# A nanobody against a DUF3024 domain-containing protein

The surface this nanobody covered on its target, a DUF3024 domain-containing protein, was a set of β-strands bordered by loops, with aromatic and aliphatic side chains lying among acidic and polar ones. All structures and binding outcomes here were computed, and none was measured in an experiment.

Target sequence: MKSRASIPDITSAQLWVVETAVKERFGAGVVEVQVADSDIRLDPADREMTSCPTLYWTDGIAHFVIFKVGDGLYRSQFFYSKREQYGTGRREYDDLAECVSLLLKMEADQRSVRAA

Starting nanobody: EVQLVESGGGVVQPGGSLRLSCAASGFTLSSYAMYWYRQAAGIERELIASIQTTGRTTYVDSVKGRFTISRDNSENTMYLQMNSLRAEDTGLYYCAKLKKIILDSYGRVTLYHYWGQGTLVTVSS

A model of the two together, with the target as the first chain:
Amino acid sequence: MKSRASIPDITSAQLWVVETAVKERFGAGVVEVQVADSDIRLDPADREMTSCPTLYWTDGIAHFVIFKVGDGLYRSQFFYSKREQYGTGRREYDDLAECVSLLLKMEADQRSVRAA
Amino acid sequence: EVQLVESGGGVVQPGGSLRLSCAASGFTLSSYAMYWYRQAAGIERELIASIQTTGRTTYVDSVKGRFTISRDNSENTMYLQMNSLRAEDTGLYYCAKLKKIILDSYGRVTLYHYWGQGTLVTVSS
Repeated sequence: MKSRASIPDITSAQLWVVETAVKERFGAGVVEVQVADSDIRLDPADREMTSCPTLYWTDGIAHFVIFKVGDGLYRSQFFYSKREQYGTGRREYDDLAECVSLLLKMEADQRSVRAA
Repeated sequence: EVQLVESGGGVVQPGGSLRLSCAASGFTLSSYAMYWYRQAAGIERELIASIQTTGRTTYVDSVKGRFTISRDNSENTMYLQMNSLRAEDTGLYYCAKLKKIILDSYGRVTLYHYWGQGTLVTVSS
């Protein structure tokens, strides 16, 4: 009941943080970060899913999501297919720059393993 | 109401060409990443090409060099030019727009798209 607070939209500054990291990894203009919505059960005990602002991008090989799950709170994943999905080892981040940095690093590492 | 309508499919000989169209309504096509998928009989839909809001395009290896996405923003329409068609290109072709992302109770992220009805491409001699 008390976890019904509205999650604020992704701000321009927050988008810029993620776009900057993505540009550094993939090159300017190669990959574009999209703002989307995601349905997430924030607490396993919740009866309802919550619509969370989400940053999504893909280079055609990997898909990346960062979910905004509260004011200044984020969760992230990357995946190659329905059956090949990866977290980053932490459930939540309170630092978006750290969140996106670890997401990209872990995908780069996983991509190297896939190519080998 | 978001709607996508594919057209331009047909029967063509190997080596031939087709241009598919995806007419969009209910949203501005150039404001979103858009996708082409195809589905052969008995197989899940597979992503084959994408176009970003910037106009950047990506393709899976099996169609690179043969297929080209483009769009006409004044007509709110996306295209797939298919050249050097092969028998394995036979299938139902869909355009797609991301609708929603779901993180399920098993920790899997699933992308849900708006789809058109599809347009059939048959490559046979």

Numbering runs sequentially along each chain and follows no antibody scheme. Of the binder's three binding loops, CDR1 lay against target Q34, CDR2 met the target loop from G29 to E32, and CDR3 lay across the strands. Each variant was made from, and compared with, the best design up to that point, called the baseline.

## Where the binding loops met the target

The first variant carried T54S in CDR2, where the threonine only grazed target G29 and E32. When it came to predicted binding, things stayed about where they were. The serine made a backbone hydrogen bond to E32, apparently worth too little to matter, and the starting design remained the baseline.

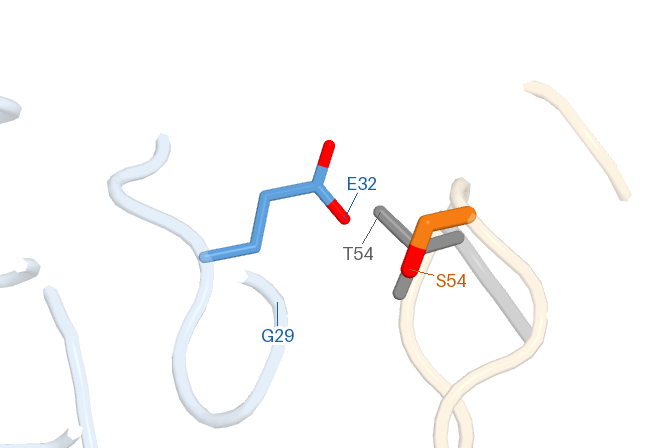
Binder T54S beside target G29 and E32, with the old side chain gray, the new one orange and target residues blue. Each close-up shows one of several predicted models, with close polar atoms joined by dashes; the discussion ignores those that don't recur across predictions.

The next variant paired Y32W in CDR1 with R108G in CDR3. The tyrosine had no steady target contact, while the arginine rested against target Q85. Predicted affinity declined, and neither substitution was kept. W32 found no steady partner either, and G108 only brushed target Q77 and Q85. Glycine may have cost packing and loosened the loop, but the two effects could not be separated.

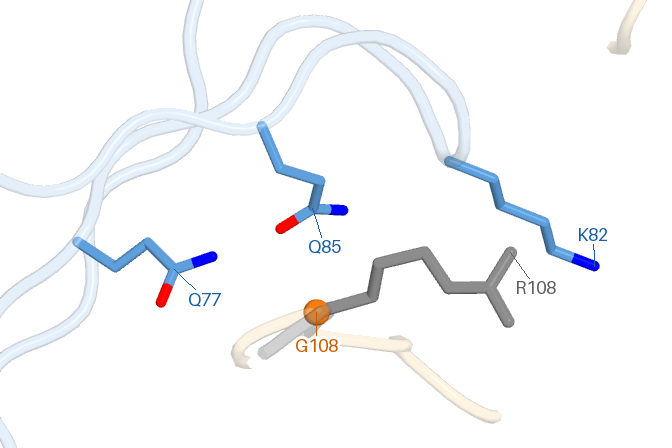
Binder R108G with target Q77, K82 and Q85.

R56L and I101K were also tried together. Binder R56, in CDR2, had lain against target G29 and V30 and hydrogen-bonded to the G29 backbone. Binder I101, in CDR3, had paired its backbone with target D37 and D39 and set its side chain against S38, Y56 and V65. The change seemed to hurt predicted binding badly and was dropped. No reliable bound arrangement emerged. Burying a lysine's charge where isoleucine had fitted was a plausible cause, though this variant did not isolate it.

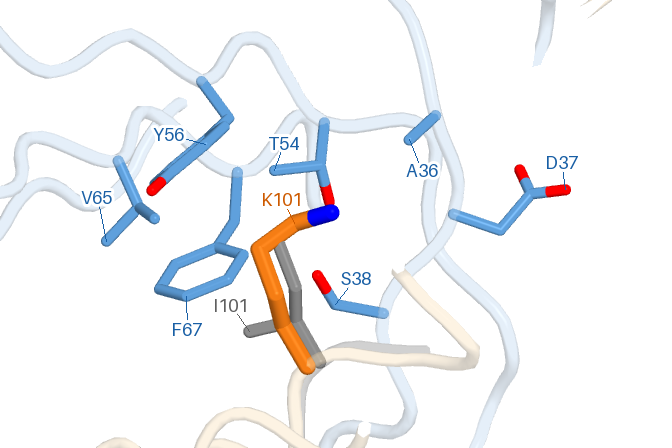
Binder I101K with target D37, S38, Y56, V65 and nearby residues.

K100H replaced a CDR3 lysine that leaned on target D39 and formed a salt bridge with it. Introducing histidine gave no real shift in predicted binding, so lysine stayed. H100 made only glancing contact with target D37 and D39, while binder T58 settled against target V30. The salt bridge may have contributed little, or the new contact may have offset its loss.

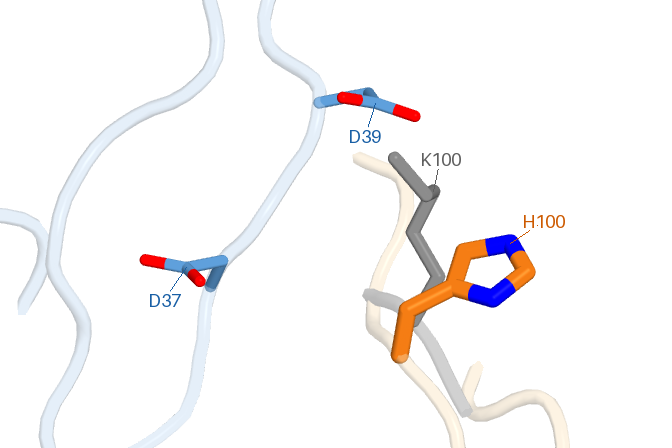
Binder K100H beside target D37 and D39.

## CDR1 and the face of the strands

A33V enlarged a CDR1 alanine that sat against target Q34. Following this substitution, the target was predicted to be bound better, and the variant became the baseline. Valine reached target E32 as well as Q34, and binder Q52 gained contact with target V31 and a hydrogen bond to the V30 backbone. The two extra methyl groups probably filled spare room and helped seat the neighboring CDR2.

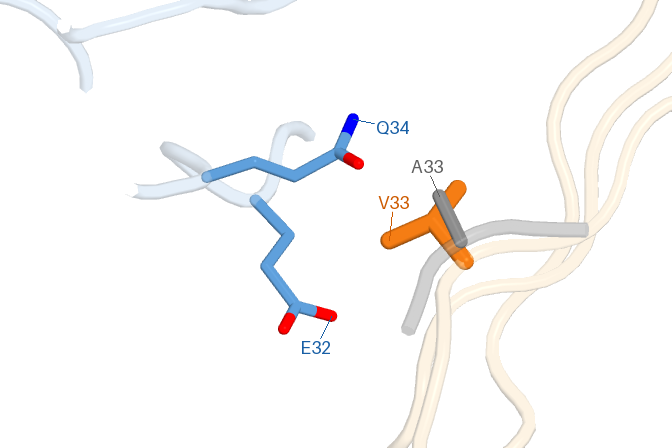
Binder A33V with target E32 and Q34.

V109W altered a CDR3 valine that nestled among target V65, F67, Q77 and F79 and made a backbone hydrogen bond to Q85. With tryptophan there, predicted binding got far worse, and valine was retained. The ring kept those partners, added contacts with target S38, I40 and Q85, and hydrogen-bonded to Q77, but binder G107 lost its backbone hydrogen bond to Q77. The likely problem was crowding: a large side chain can touch more residues while pushing its loop out of place.

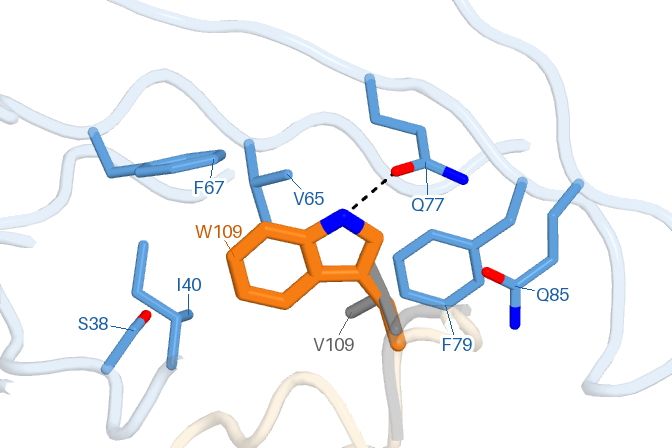
Binder V109W among target S38, I40, V65, F67, Q77, F79 and Q85.

I101Y changed the isoleucine that, in this baseline, touched target S38 and Y56 and paired with the D39 backbone. Predicted affinity fell steeply, and the substitution was discarded. The binder could not be placed with confidence, so there were no new contacts to interpret. Together with the lysine variant, this suggested a site suited to a compact, nonpolar side chain.

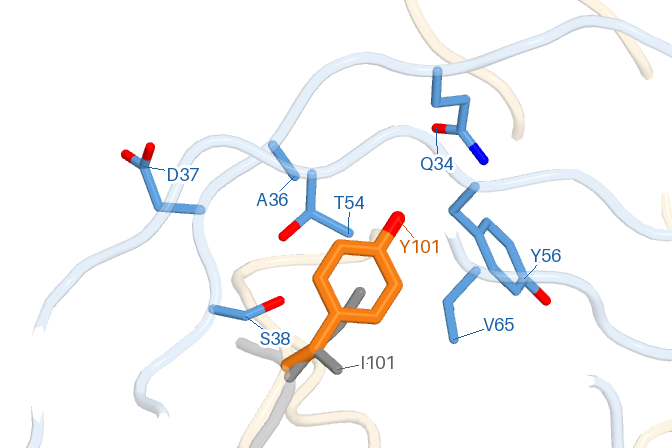
Binder I101Y with target residues including D37, S38, Y56 and V65.

## CDR2 and the turn of CDR3

Q52L in CDR2 came with S105P in CDR3. The glutamine had lain against target V31 and E32 and hydrogen-bonded to the V30 backbone, whereas the serine had no steady partner. The change seemed to help predicted binding, and both substitutions entered the baseline. L52 kept the V31 and E32 contacts without the hydrogen bond, P105 skimmed target R41, and binder K100 no longer pressed closely on target D39. Either better nonpolar packing or a stiffer turn could have explained this result.

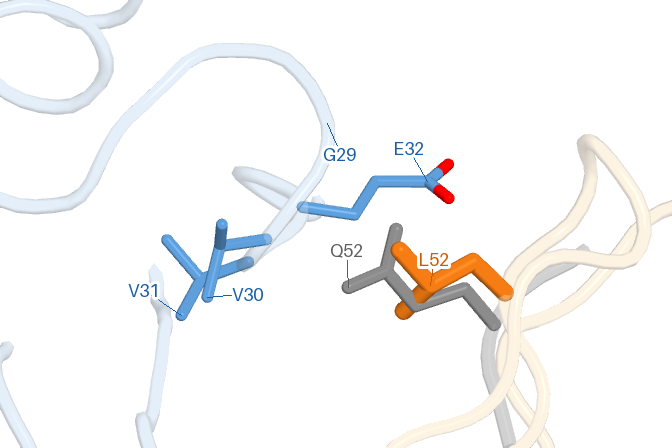
Binder Q52L beside target G29, V30, V31 and E32.

T58N exchanged a CDR2 threonine that only just reached target V30. Introducing asparagine produced no appreciable shift in modelled binding, and it was not kept. It touched V30 just as lightly, so one small polar residue apparently served as well as the other.

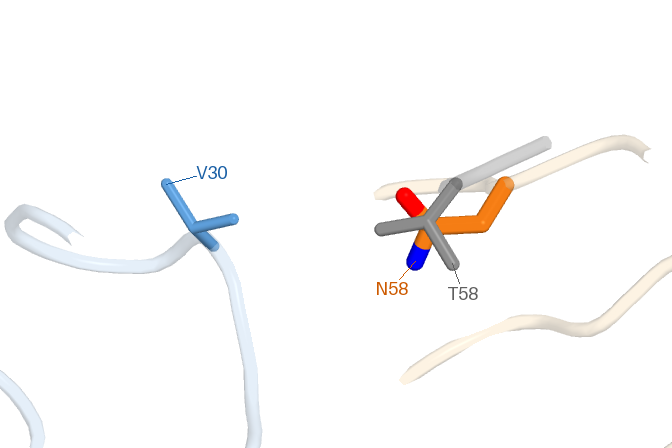
Binder T58N near target V30.

L52Q restored glutamine in place of the leucine lying on target V31 and E32, leaving binder P105 as it was. Following this reversal, the target was predicted to be bound less well, so leucine stayed. The hydrogen bond to the target V30 backbone returned, and P105 moved against target R41. Leucine therefore mattered in its own right. A polar group must shed water to bond at an interface, and glutamine's bond probably did not repay that cost.

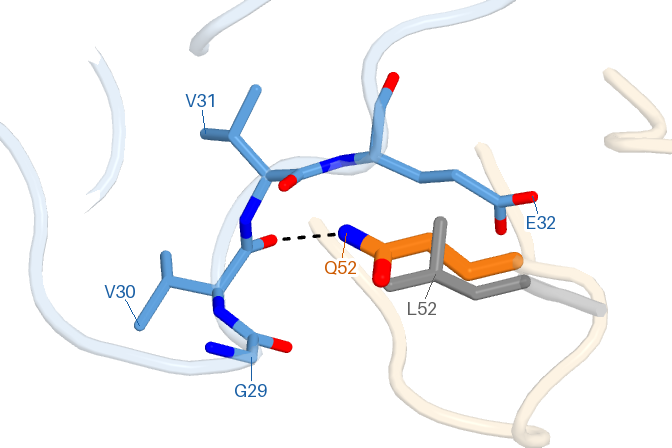
Binder L52Q with the target loop from G29 to E32.

T58N was then combined with P105S, replacing residues in faint contact with target V30 and R41, respectively. For this pair, predicted binding stayed roughly level, and the baseline was unchanged. N58 now hydrogen-bonded to the V30 backbone, while S105 still only grazed R41. Again, a bond to this target loop brought no evident benefit.

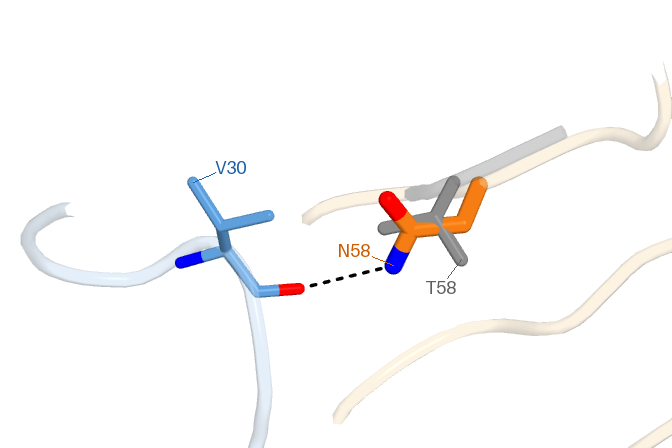
Binder T58N, from the paired variant, beside target V30.

P105S was next made alone, removing the proline that skimmed target R41. Predicted affinity showed no real departure from the baseline, which kept its proline. Serine made the same light contact. This pointed to Q52L as the source of the earlier paired gain.

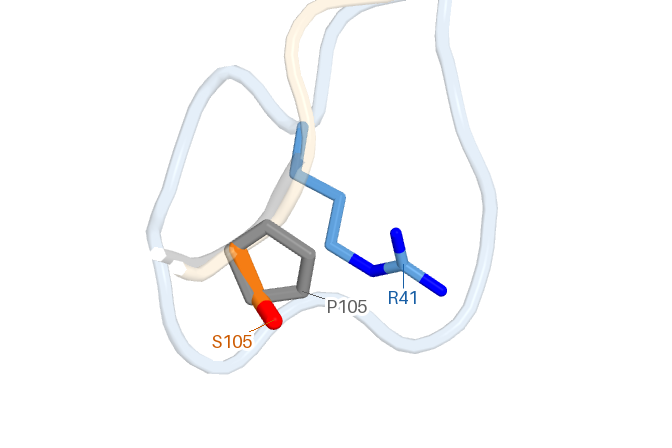
Binder P105S near target R41.

L52V shortened the side chain that covered target V31 and E32. The change seemed to hurt modelled binding and was set aside. Valine touched E32 alone, and binder R56 lost its hydrogen bonds to the backbone of target A28 and G29. Since glutamine had reach and valine had nonpolar character, leucine probably did best by offering both.

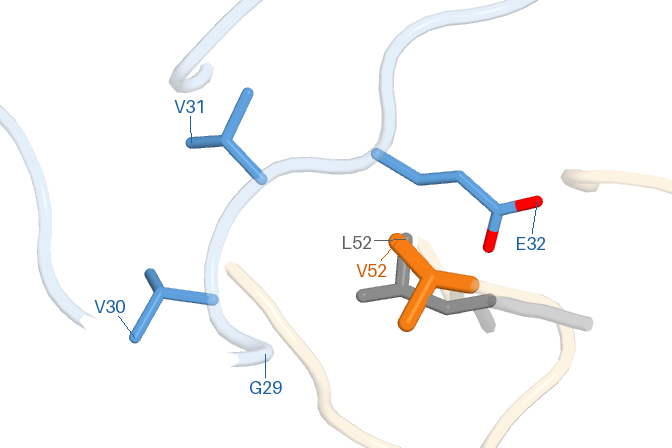
Binder L52V with target G29, V30, V31 and E32.

R56G removed the arginine that made those backbone bonds and lay along target G29 and V30. Introducing glycine left predicted binding about the same, and the baseline kept arginine. G56 had no steady target contact, so the contacts alone did not explain the outcome. Holding a flexible arginine still may have cost about as much as its bonds returned. This tolerance also made I101K the likelier cause of the decline seen when it was paired with R56L.

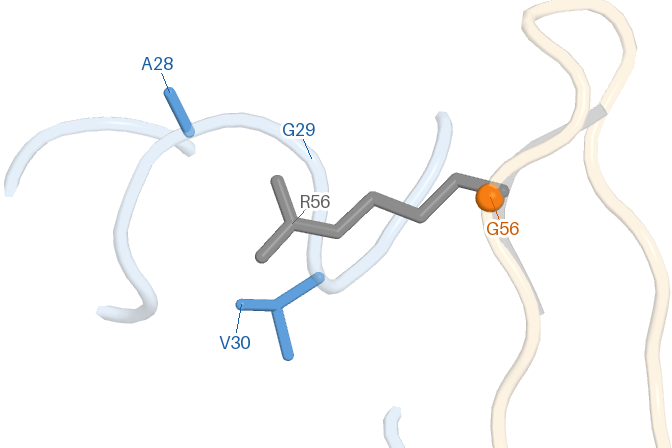
Binder R56G beside target A28, G29 and V30.

## Around target Q85 and Q34

R108P replaced the CDR3 arginine resting on target Q85. Following this substitution, the target was predicted to be bound far less well, and arginine was retained. Proline met target K82 instead, and binder G107 lost its backbone hydrogen bond to target Q77. Other contacts appeared: binder K100 closed on target D39, and target R41 gained a backbone hydrogen bond with binder L103 and a salt bridge with binder D104. Proline's restricted backbone probably reshaped the loop at a cost these did not cover.

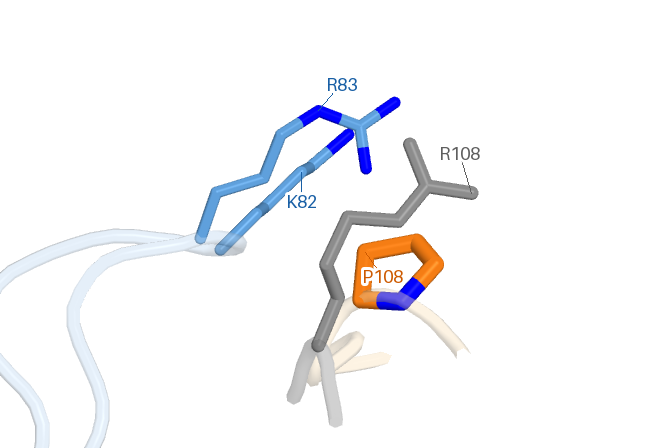
Binder R108P near target K82 and R83, with the old binder laid onto the new pose.

V33Y and Y35D were made together in CDR1. The valine had touched target E32 and Q34, and the tyrosine had hydrogen-bonded to Q34. When it came to this pair, predicted binding got worse, and neither was kept. Y33 touched only Q34, D35 had no steady partner, and binder R56 lost its bond to the target A28 backbone. Excess bulk at 33, the missing bond at 35 or an added negative charge near an acidic surface could each have contributed.

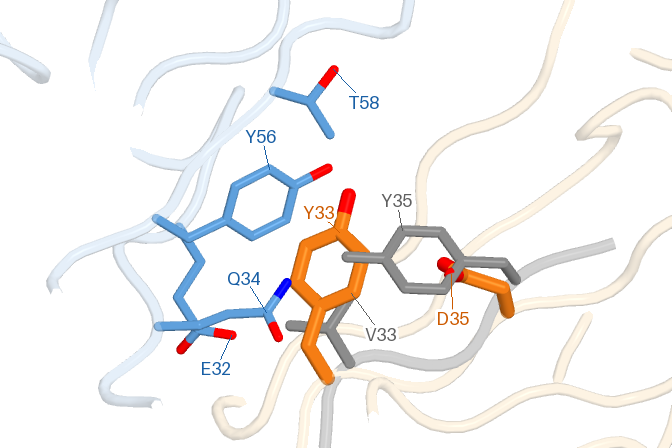
Binder V33Y and Y35D with the target's E32, Q34, Y56 and T58.

## Between target V30 and G60

T58W replaced the CDR2 threonine that lightly brushed target V30. Predicted affinity improved, and this variant became the baseline. Tryptophan reached a different target loop and lay against G60. Glycine leaves its backbone exposed, which likely gave the broad ring a surface that threonine and asparagine were too short to cover.

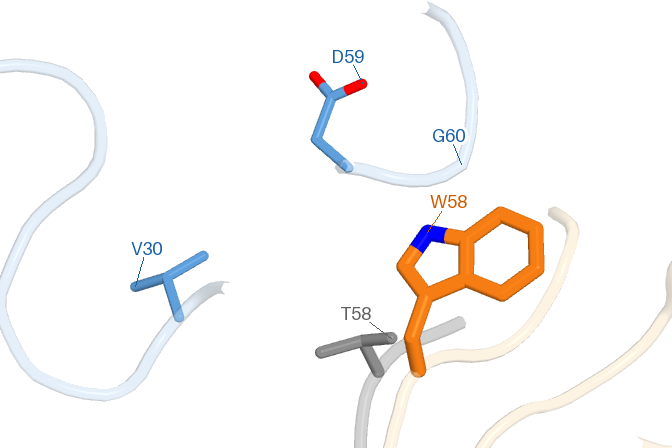
Binder T58W with target V30, D59 and G60.

W58K exchanged that ring on target G60 for a lysine. The change seemed to hurt predicted binding, so tryptophan stayed. Lysine hydrogen-bonded to the backbone of target V30 and D59, and binder K100 regained close contact with target D39. Length alone was apparently not enough, and bonds from a flexible, charged tip were probably worth less than the ring's packing.

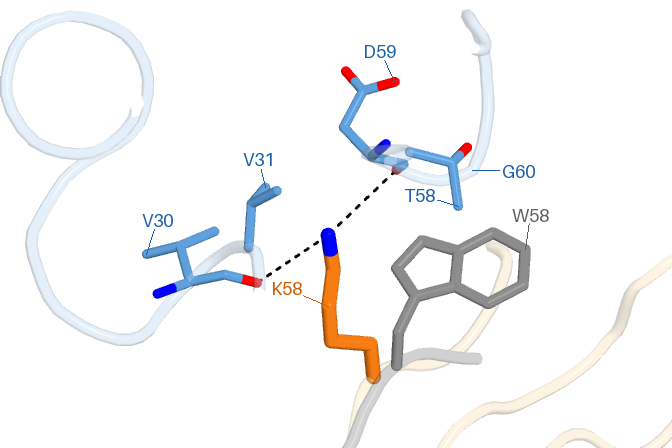
Binder W58K with the target's V30, V31, T58, D59 and G60.

## The whole interface

The best design carried A33V, Q52L, T58W and S105P. It was predicted to bind far better than the start, and its interface was modelled with confidence.

Final nanobody: EVQLVESGGGVVQPGGSLRLSCAASGFTLSSYVMYWYRQAAGIERELIASILTTGRTWYVDSVKGRFTISRDNSENTMYLQMNSLRAEDTGLYYCAKLKKIILDPYGRVTLYHYWGQGTLVTVSS

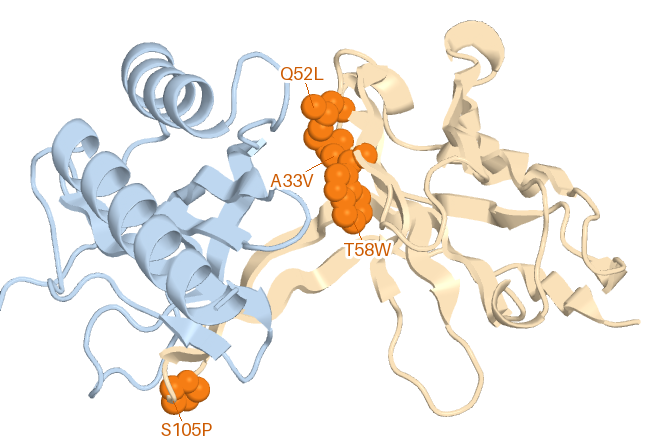
The whole final complex, with the target pale blue, the binder pale orange and the side chains that differ from the start as orange spheres.

The predictions favored a CDR3 that paired its backbone with target D37 and D39, through binder I101 and L103, and laid aliphatic side chains across target Y56, V65, F67 and F79. Isoleucine at binder 101 and valine at 109 did far better than the large aromatics tried there, and a charge at 101 also looked risky. Binder L98, L103 and L111 shared this surface but were never varied. Proline at 108 was best avoided, and possibly glycine too. Two of the steep declines came with loss of the bond from binder G107 to target Q77.

Around that core, the predictions favored nonpolar packing sized to each site: valine at binder 33 against target E32 and Q34, leucine at 52 over target V31 and E32, and tryptophan at 58 on target G60. Binder positions 54, 56, 100 and 105 tolerated the single substitutions tried. At 52 and 58, giving up a well-fitted hydrophobic side chain for extra hydrogen bonds weakened predicted binding.